# Reading a minibinder interface on ribosomal protein bS6

A lone tryptophan sits on the β-sheet of bS6, a small ribosomal subunit protein, here from Bacteria candidate phyla. A 94-residue minibinder lays a helix against it, with a second helix and a strand on either side. All structures and binding effects below are model predictions, and experiments could disagree.

Target: MNAYETVIILDPATDDAGLETEIQKVSELIKQQGGETVNVERWGRRKMAYPLNKRHDGNYLCIQFNAPAGAPKALDRICRLNENVVRHLIIKGHIATTTPVPVEAVPVESKAPAKGSE

Starting binder: GYPPFFSEGDLKELMVIYLMRIDPEAGEALLEYFQNGGEFSEDVSLELIEADPDEDRSYRIYRVRFKDKSYIFRFYVEEDDDGELERFFDIEQQ

The predicted pose of the binder on its target:
């Protein structure tokens, strides 16, 4: 069981219902892999640091989860097959210590600055 | 160049995302810098301070200087029990 984090950048036109659908897809996949979703952060519509094709912004989700090895490969595949996913990043947690940083609740205050990323 | 396991776009996104978590003001400034076509230069320096010399290239550690602050960015890879490569990214403000 490993700690992972994924940042999934969706089409900027994705509405709240669409975001919830994508969150449910990822959470269900994580569960099917024998894992559990720990935290979901909705970062909102943000400009990308490196534009991809004709897209300069996206709708950002950050999902922290615990899962067996193999879950990142399964998540990578569903993101590649999903036309709404502009970019995805999957990172394994810290190597150094086994003392995890406390998982923060959805940081609403960190989403308020999303308006400053216009 | 860039760490071998990340594309330029993925690298810049990770740097901004993780910098935003530890120093939100610097993260926003770095985001704007990259959006305006900024590259690594004297304004955002990237100094390789340690790298795995083996061909598996399991890690690289960079010092990044930006807005009179300094950060350590760590990029490394582990092989899981199935032989799949898993990528790690970590940031620390000095």
């Amino acid at each position: 069981m490993n700690a992972y984090e994924t940042v999934i950048i969706l089409d900027p036109a994705t509405d709240d219902a669409g975001l919830e659908t994508e969150i449910q897809k990822v959470s269900e996949l994580i569960k099917q892999q024998g894992g559990e979703t720990v935290n979901v952060e909705r970062w909102g519509r943000r400009k990308m640091a490196y534009p991809l094709n004709k897209r300069h912004d996206g709708n950002y989700l950050c999902i922290q989860f615990n899962a067996p090895a193999g879950a990142p490969k399964a998540l990578d595949r569903i993101c590649r097959l999903n036309e709404n996913v502009v970019r995805h990043l999957i990172i394994k947690g810290h190597i150094a210590t086994t003392t995890p940083v406390p998982v923060e609740a959805v940081p609403v205050e960190s989403k308020a600055p999303a308006k400053g990323s216009e | 160049g860039y760490p071998p396991f990340f594309s330029e776009g993925d690298l810049k996104e990770l740097m901004v995302i993780y910098l935003m978590r530890i120093d939100p003001e610097a993260g926003e400034a770095l985001l704007e810098y990259f959006q305006n076509g900024g590259e690594f230069s004297e304004d955002v320096s990237l100094e390789l301070i340690e790298a795995d010399p083996d061909e598996d290239r399991s890690y690289r550690i960079y010092r990044v200087r930006f807005k009179d602050k300094s950060y350590i960015f760590r990029f490394y890879v582990e092989e899981d029990d199935d032989g799949e490569l898993e990528r790690f990214f970590d940031i620390e403000q000095q």

Mutations always belong to the binder, and target residues are marked as such. Each mutant builds on the best design so far and is compared with it.

## 1. p.Ser7Asp and p.Gln35Arg

Ser7 has no steady partner, while Gln35 rests against target Lys47. Should this pair go into the affinity-maturation round?

Prediction: Optional; binding seems unaffected, and the starting design stays.

Asp7 gains a salt bridge to target Arg87 as binder Glu13 loses its own. Arg35 hydrogen-bonds to the backbone of target Met48 and His56 but brings positive charge near Lys47. Gains and costs may cancel.

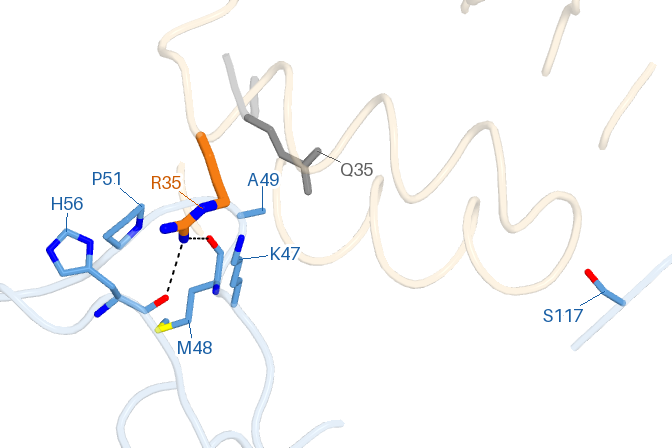
p.Gln35Arg near target Lys47, Met48 and His56, with the old side chain gray, the new orange and the target blue. Only one of the repeated predictions is pictured each time, with dashes for its possible hydrogen bonds; a bond that most other predictions lack is treated as absent in the text.

## 2. p.Glu13Val, p.Ile17Tyr, p.Arg21Val and p.Glu86Thr

Glu13 hydrogen-bonds to target Tyr60 and the Ala49 and Tyr50 backbone, and pairs with target Arg87. Ile17 touches target Val7 and Trp43. Arg21 and Glu86 form salt bridges with target Glu5 and Lys92, respectively. If the binder acquires all four mutations, which way does binding move?

Prediction: Sharply downward, most likely.

No reliable pose emerges. Stripping several charged anchors is a plausible cause, though no single mutation can be blamed.

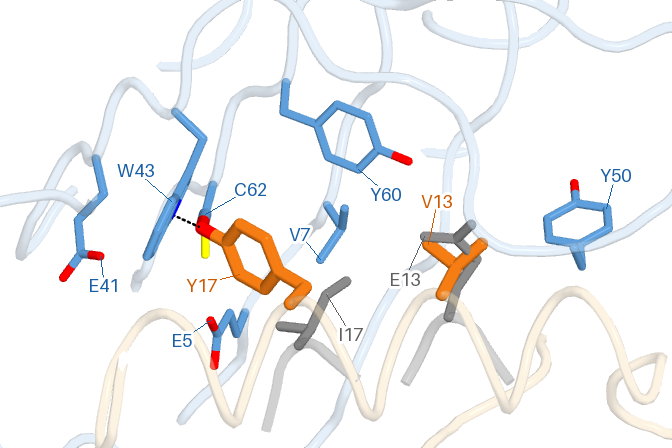
p.Glu13Val and p.Ile17Tyr with target Val7, Trp43, Tyr50 and Tyr60.

## 3. p.Asp52Lys and p.Glu92Thr

Both strand positions lack steady target contacts. What happens to binding when the binder carries these mutations?

Prediction: Binding probably improves, and both carry forward.

Neither new residue engages the target. The pose shifts, bringing Tyr2 against target Asp76 and Ile17 against target Tyr60, so any benefit appears indirect.

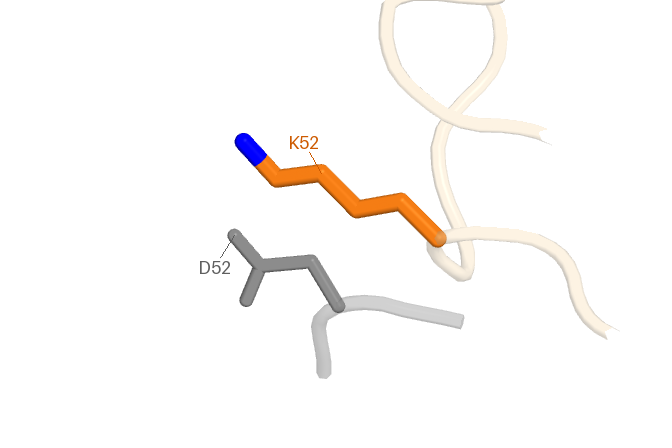
p.Asp52Lys, with the old binder overlaid on the new pose and no target residue close enough to draw.

## 4. p.Gln35Arg, p.Asp56Tyr, p.Arg57Thr and p.Glu84Tyr

Gln35 now touches target Lys47 and hydrogen-bonds to the Met48 backbone. The other three have no steady partners. Does this set weaken or strengthen binding?

Prediction: It strengthens binding, and all four are kept.

Arg35 adds a hydrogen bond to the target His56 backbone, and Tyr84 covers target Ala69 and Gly70, small residues that leave room for a ring. Tyr56 and Thr57 make no lasting contact. Either addition could help, although Arg35 brings no net predicted gain in mutant 1.

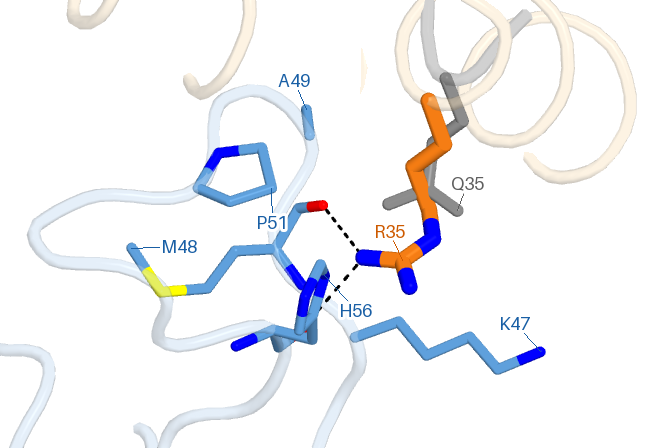
p.Gln35Arg beside target Lys47, Met48 and His56.

## 5. p.Pro53Asp and p.Glu55Asp

Pro53, in the first strand, and Glu55, in the following loop, sit away from the target. Does this mutant outperform the best design so far?

Prediction: Yes, it binds better and becomes the new reference.

Neither aspartate reaches the target. Elsewhere, Tyr18 settles against target Ile91 and Ala96, while Arg21 loses its bridge to target Glu5 and hydrogen-bonds to the Ala96 backbone. How the mutations cause this is unclear.

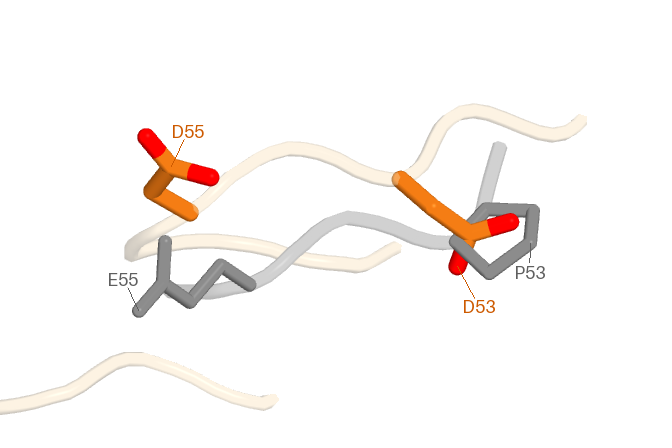
p.Pro53Asp and p.Glu55Asp, with no target residue near enough to show.

## 6. p.Phe5Tyr and p.Arg87Lys

Phe5 has no steady partner. Binder Arg87 makes a backbone-to-backbone hydrogen bond with target Lys92. Should these mutations advance to affinity maturation?

Prediction: No; they seem to undermine binding.

Lys87 keeps that bond, and Tyr5 adds no contact. Tyr2 leaves target Asp76, and Tyr18 leaves target Ile91 and Ala96, suggesting that even conservative swaps can unsettle packing elsewhere.

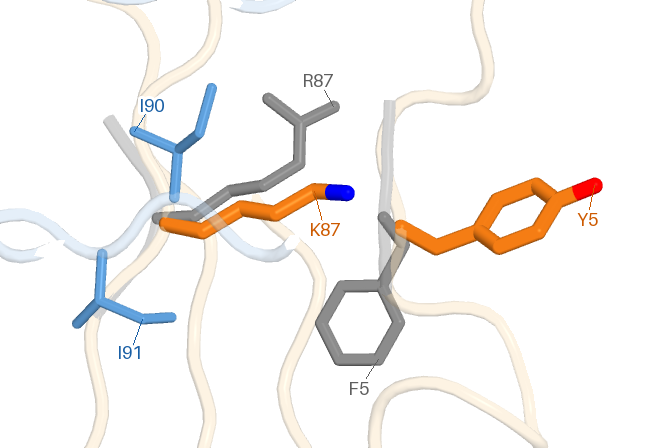
p.Arg87Lys and p.Phe5Tyr with target Ile90 and Ile91.

## 7. p.Met20Glu and p.Phe88Glu

Met20 lacks a steady contact, while Phe88 lies against target Lys92. With glutamate at both positions, where does binding go?

Prediction: Probably nowhere; it stays flat, and neither mutation is kept.

Glu20 forms a salt bridge with target Arg46, and Glu88 still touches Lys92. The pose shifts and Ile17 loses target Tyr60, so lost packing may offset the new charge pair.

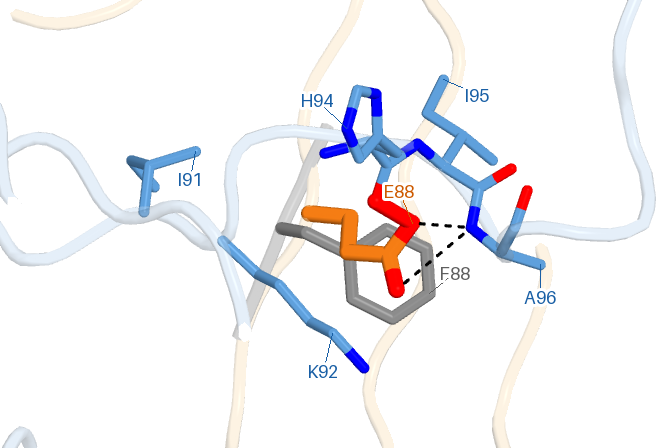
p.Phe88Glu near target Ile91 and Lys92, with the old binder overlaid on the new pose.

## 8. p.Tyr84Met and p.Glu86Gln

Tyr84 covers target Ala69 and Gly70. Glu86 hydrogen-bonds to target Tyr4 and rests against Lys92. What does this pair do to binding?

Prediction: Binding probably deteriorates severely.

Met84 moves to target Lys73 as the pose shifts. Gln86 keeps the old contacts but lacks a negative charge to complement Lys92. Losing that charge, the ring at 84, or both could be responsible.

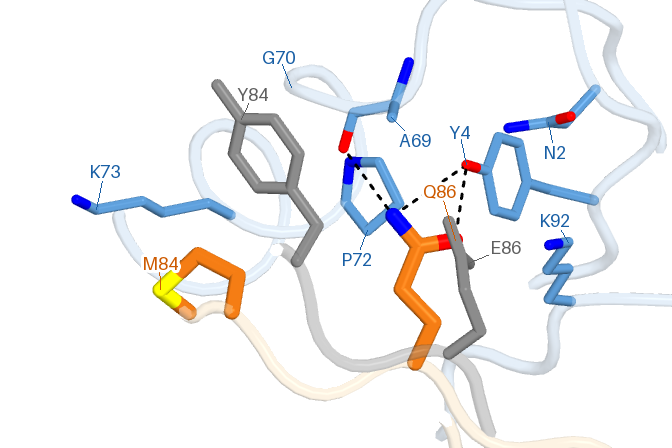
p.Glu86Gln and p.Tyr84Met among target Tyr4, Ala69, Gly70, Lys73 and Lys92.

## 9. p.Glu8Ser and p.Glu86Phe

Glu8 only grazes target Tyr50, whereas Glu86 holds its hydrogen bond to target Tyr4. Do these mutations weaken or strengthen binding?

Prediction: They weaken it greatly.

Ser8 makes no steady contact. Phe86 touches target Tyr4, Pro72, Ile90, Ile91 and Lys92, but offers neither the hydrogen bond nor the charge. Broader contact apparently cannot compensate.

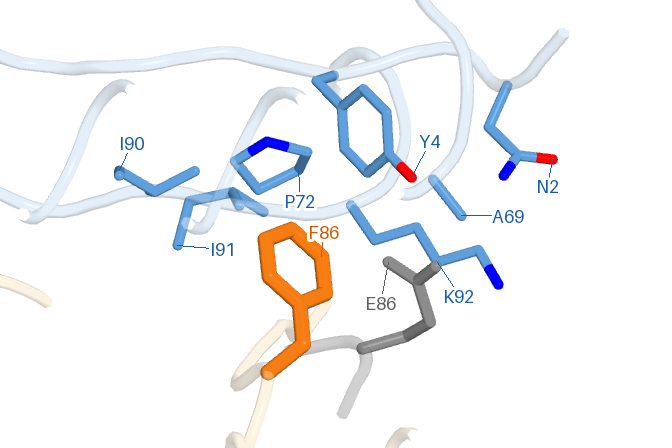
p.Glu86Phe amid target Tyr4, Pro72, Ile90, Ile91 and Lys92.

## 10. p.Gly1Trp, p.Gly9Leu, p.Glu86Trp and p.Phe88Trp

Gly1 brushes target Asp76 and Arg80, and Gly9 brushes target Tyr50 and Arg87. Glu86 bonds to target Tyr4 and, like Phe88, touches Lys92. Does this bulkier mutant outperform the best design so far?

Prediction: No, it binds far less well.

Trp1 hydrogen-bonds to target Asp76, and Leu9 meets target Tyr50. However, Trp86 touches only target Pro72, and Trp88 makes just glancing contact. The added bulk may displace the binder from its polar partners.

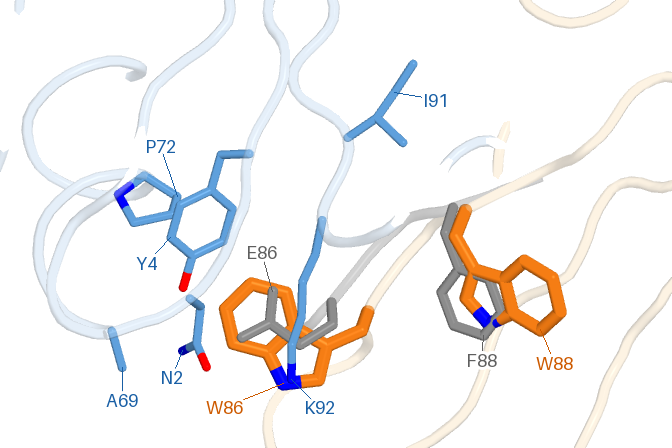
p.Glu86Trp and p.Phe88Trp near target Tyr4, Pro72 and Lys92.

## 11. p.Lys12Trp, p.Ile17Phe, p.Tyr18Val and p.Arg87Phe

Lys12 skims target Ala49 and Tyr50, and Ile17 sits against target Trp43 and Tyr60. Tyr18 hydrogen-bonds to target Glu5 and covers Ile91, Ile95 and Ala96. Binder Arg87 bonds to the target Lys92 backbone. Does this set belong in affinity maturation?

Prediction: No; it seems to undermine binding badly.

Trp12 meets target Tyr50, Phe17 reaches target Val7 and Cys62, and Phe87 keeps the backbone bond. Val18 retains only target Ile95, so losing tyrosine's reach and hydroxyl is one plausible cost.

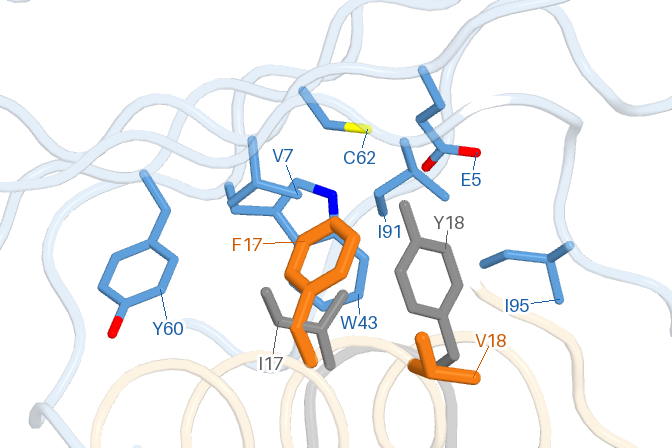
p.Ile17Phe and p.Tyr18Val with target Glu5, Val7, Trp43, Cys62 and Ile95.

## 12. p.Phe34Gln and p.Tyr84His

Phe34 leans on target Ala49, and Tyr84 on target Ala69 and Gly70. If both change, which way does binding move?

Prediction: It probably holds level, so the best design so far stays.

Gln34 only grazes Ala49, while His84 keeps Ala69. Phenylalanine seems dispensable at 34, and a smaller ring may suffice at 84.

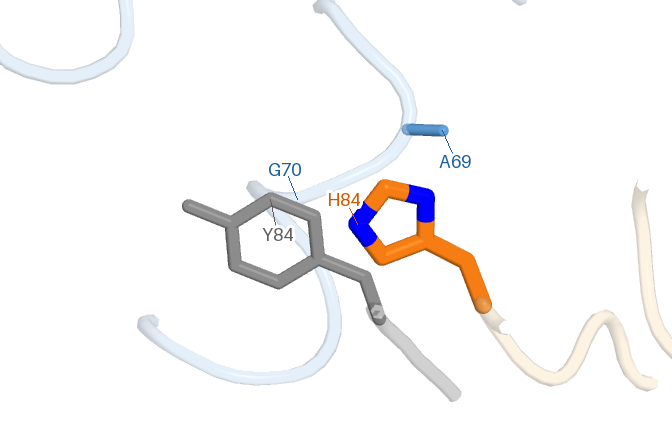
p.Tyr84His beside target Ala69 and Gly70.

## 13. p.Tyr2Phe and p.Phe6Gln

In the binder's opening loop, Tyr2 touches target Asp76 and Ile90 and hydrogen-bonds to the Ile90 backbone. Phe6 rests on target Ile91. What happens to binding with these mutations?

Prediction: Binding probably falls steeply.

Neither replacement holds a contact, and the pose shifts. Phe2 lacks the hydroxyl and Gln6 is a polar partner for isoleucine, so either could release the loop.

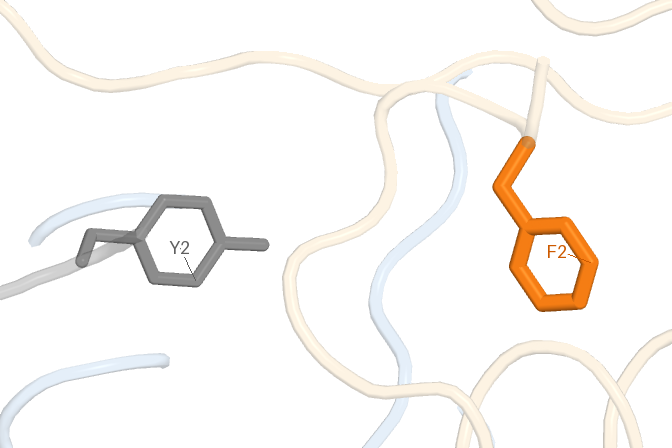
p.Tyr2Phe, with the old binder overlaid on the new pose and no target residue within drawing range.

## 14. p.Glu13Arg, p.Leu31Lys, p.Glu32Phe and p.Gln93Asn

Glu13 holds its polar network, including target Arg87. Leu31 touches target Lys47 and Ala49, Glu32 pairs with that lysine, and Gln93 meets target Pro102. Is binding weakened or strengthened?

Prediction: It is weakened drastically.

No dependable pose remains. Arg13 and Lys31 would put positive charges near target Arg87 and Lys47 while Phe32 removes an acid, making repulsion a reasonable suspect.

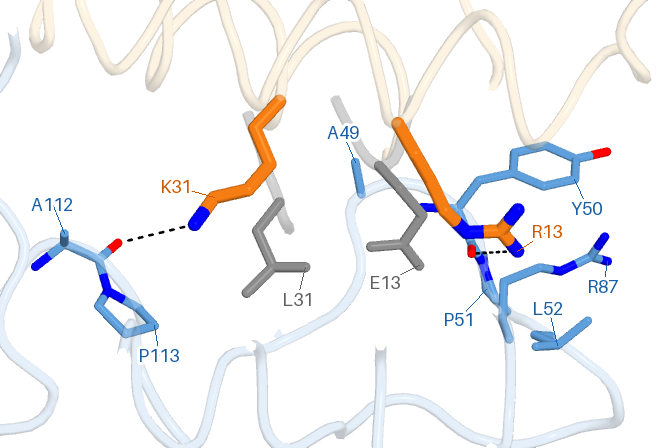
p.Glu13Arg and p.Leu31Lys with target Ala49, Tyr50 and Arg87.

## 15. p.Glu8Asp and p.Leu31Val

Glu8 lightly touches target Tyr50, and Leu31 fits against target Lys47 and Ala49. Do shorter side chains outperform the best design so far?

Prediction: No, the mutant binds much more weakly.

Asp8 still skims Tyr50, but Val31 scarcely reaches its partners. The pose shifts and Glu13 loses its bond to the target Tyr50 backbone. Leucine may help seat this target loop.

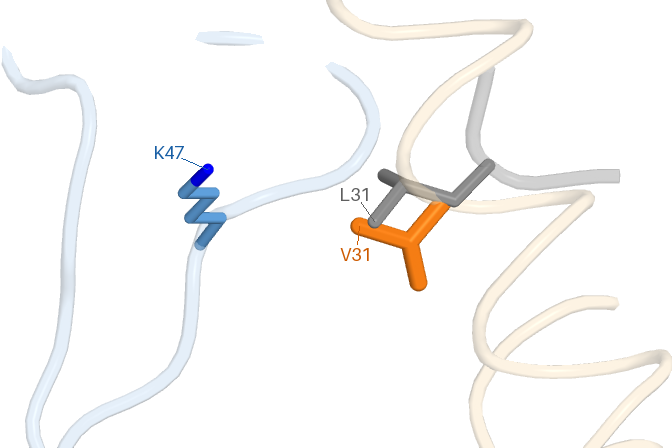
p.Leu31Val near target Lys47, with the old binder overlaid on the new pose.

## 16. p.Asp10Glu and p.Leu31Pro

Asp10 forms a salt bridge with target Arg87 and touches Leu89. Leu31, in the second helix, contacts target Lys47 and Ala49. Should this pair enter affinity maturation?

Prediction: No; it seems to cost a great deal of binding.

Glu10 keeps Leu89 but loses the bridge despite its unchanged charge. Pro31 only brushes target Met48 and Ala49 and may distort the helix. Both could contribute.

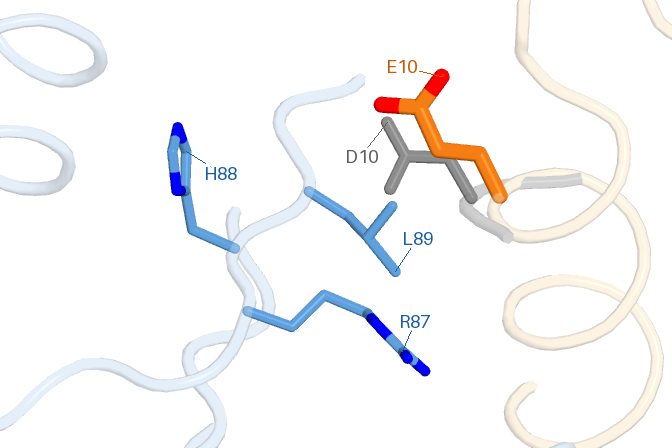
p.Asp10Glu beside target Arg87, His88 and Leu89.

## 17. p.Arg87Gln and p.Gln93Met

Binder Arg87 pairs its backbone with target Lys92, and Gln93 rests on target Pro102. With both replaced, where does binding head?

Prediction: Far downward, most likely.

Gln87 preserves the backbone bond, while Met93 just skims target Val101, and the pose shifts. Every mutant replacing binder Arg87 keeps that bond yet fares worse, always with other mutations present. The contacts do not explain why.

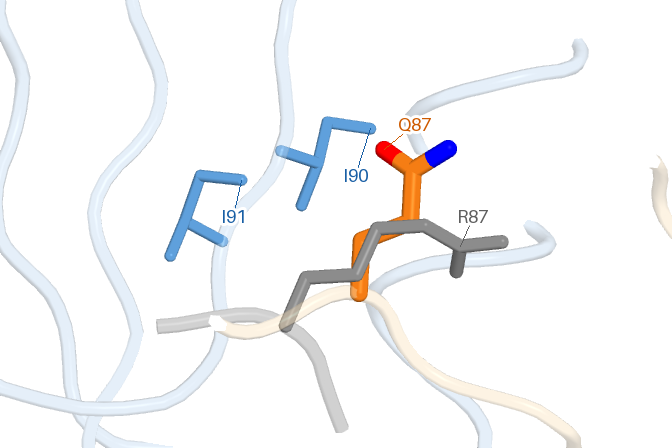
p.Arg87Gln near target Ile90 and Ile91.

## What bS6 wants from a binder

The best design overall is mutant 5, which also carries the mutations of mutants 3 and 4. It has a confidently modelled interface and is predicted to bind far better than the start.

Final binder: GYPPFFSEGDLKELMVIYLMRIDPEAGEALLEYFRNGGEFSEDVSLELIEAKDDDYTSYRIYRVRFKDKSYIFRFYVEEDDDGYLERFFDITQQ

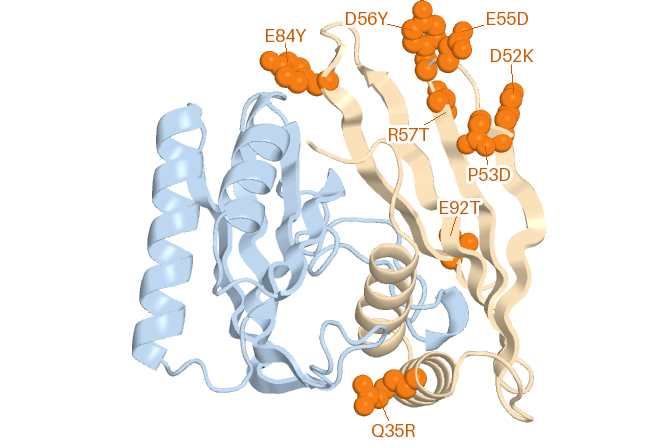
The final complex, with the target pale blue, the binder pale orange and side chains that differ from the start as orange spheres.

The predictions favor acids facing the target's basic residues: Asp10 and Glu13 at target Arg87, Glu32 at target Lys47, and Glu86 between target Tyr4 and Lys92. They favor hydrophobic side chains at Phe6, Leu14 and Phe89 around target Ile91, at Ile17 against target Trp43, and at Leu31 against target Ala49. Tyr2 and Tyr18 combine packing with hydrogen bonds, while Arg21 and Arg35 reach target backbone. A ring at 84 and arginine at 87 look worth keeping, whereas positions 20, 34 and 88 appear more tolerant.

The predictions argue against removing the acids at 13 and 86, shortening Leu31, or trading polar anchors for bulk. Since every mutant combines mutations, these preferences remain inferences. Positions away from the interface deserve attention too, as they can accompany predicted gains without touching the target.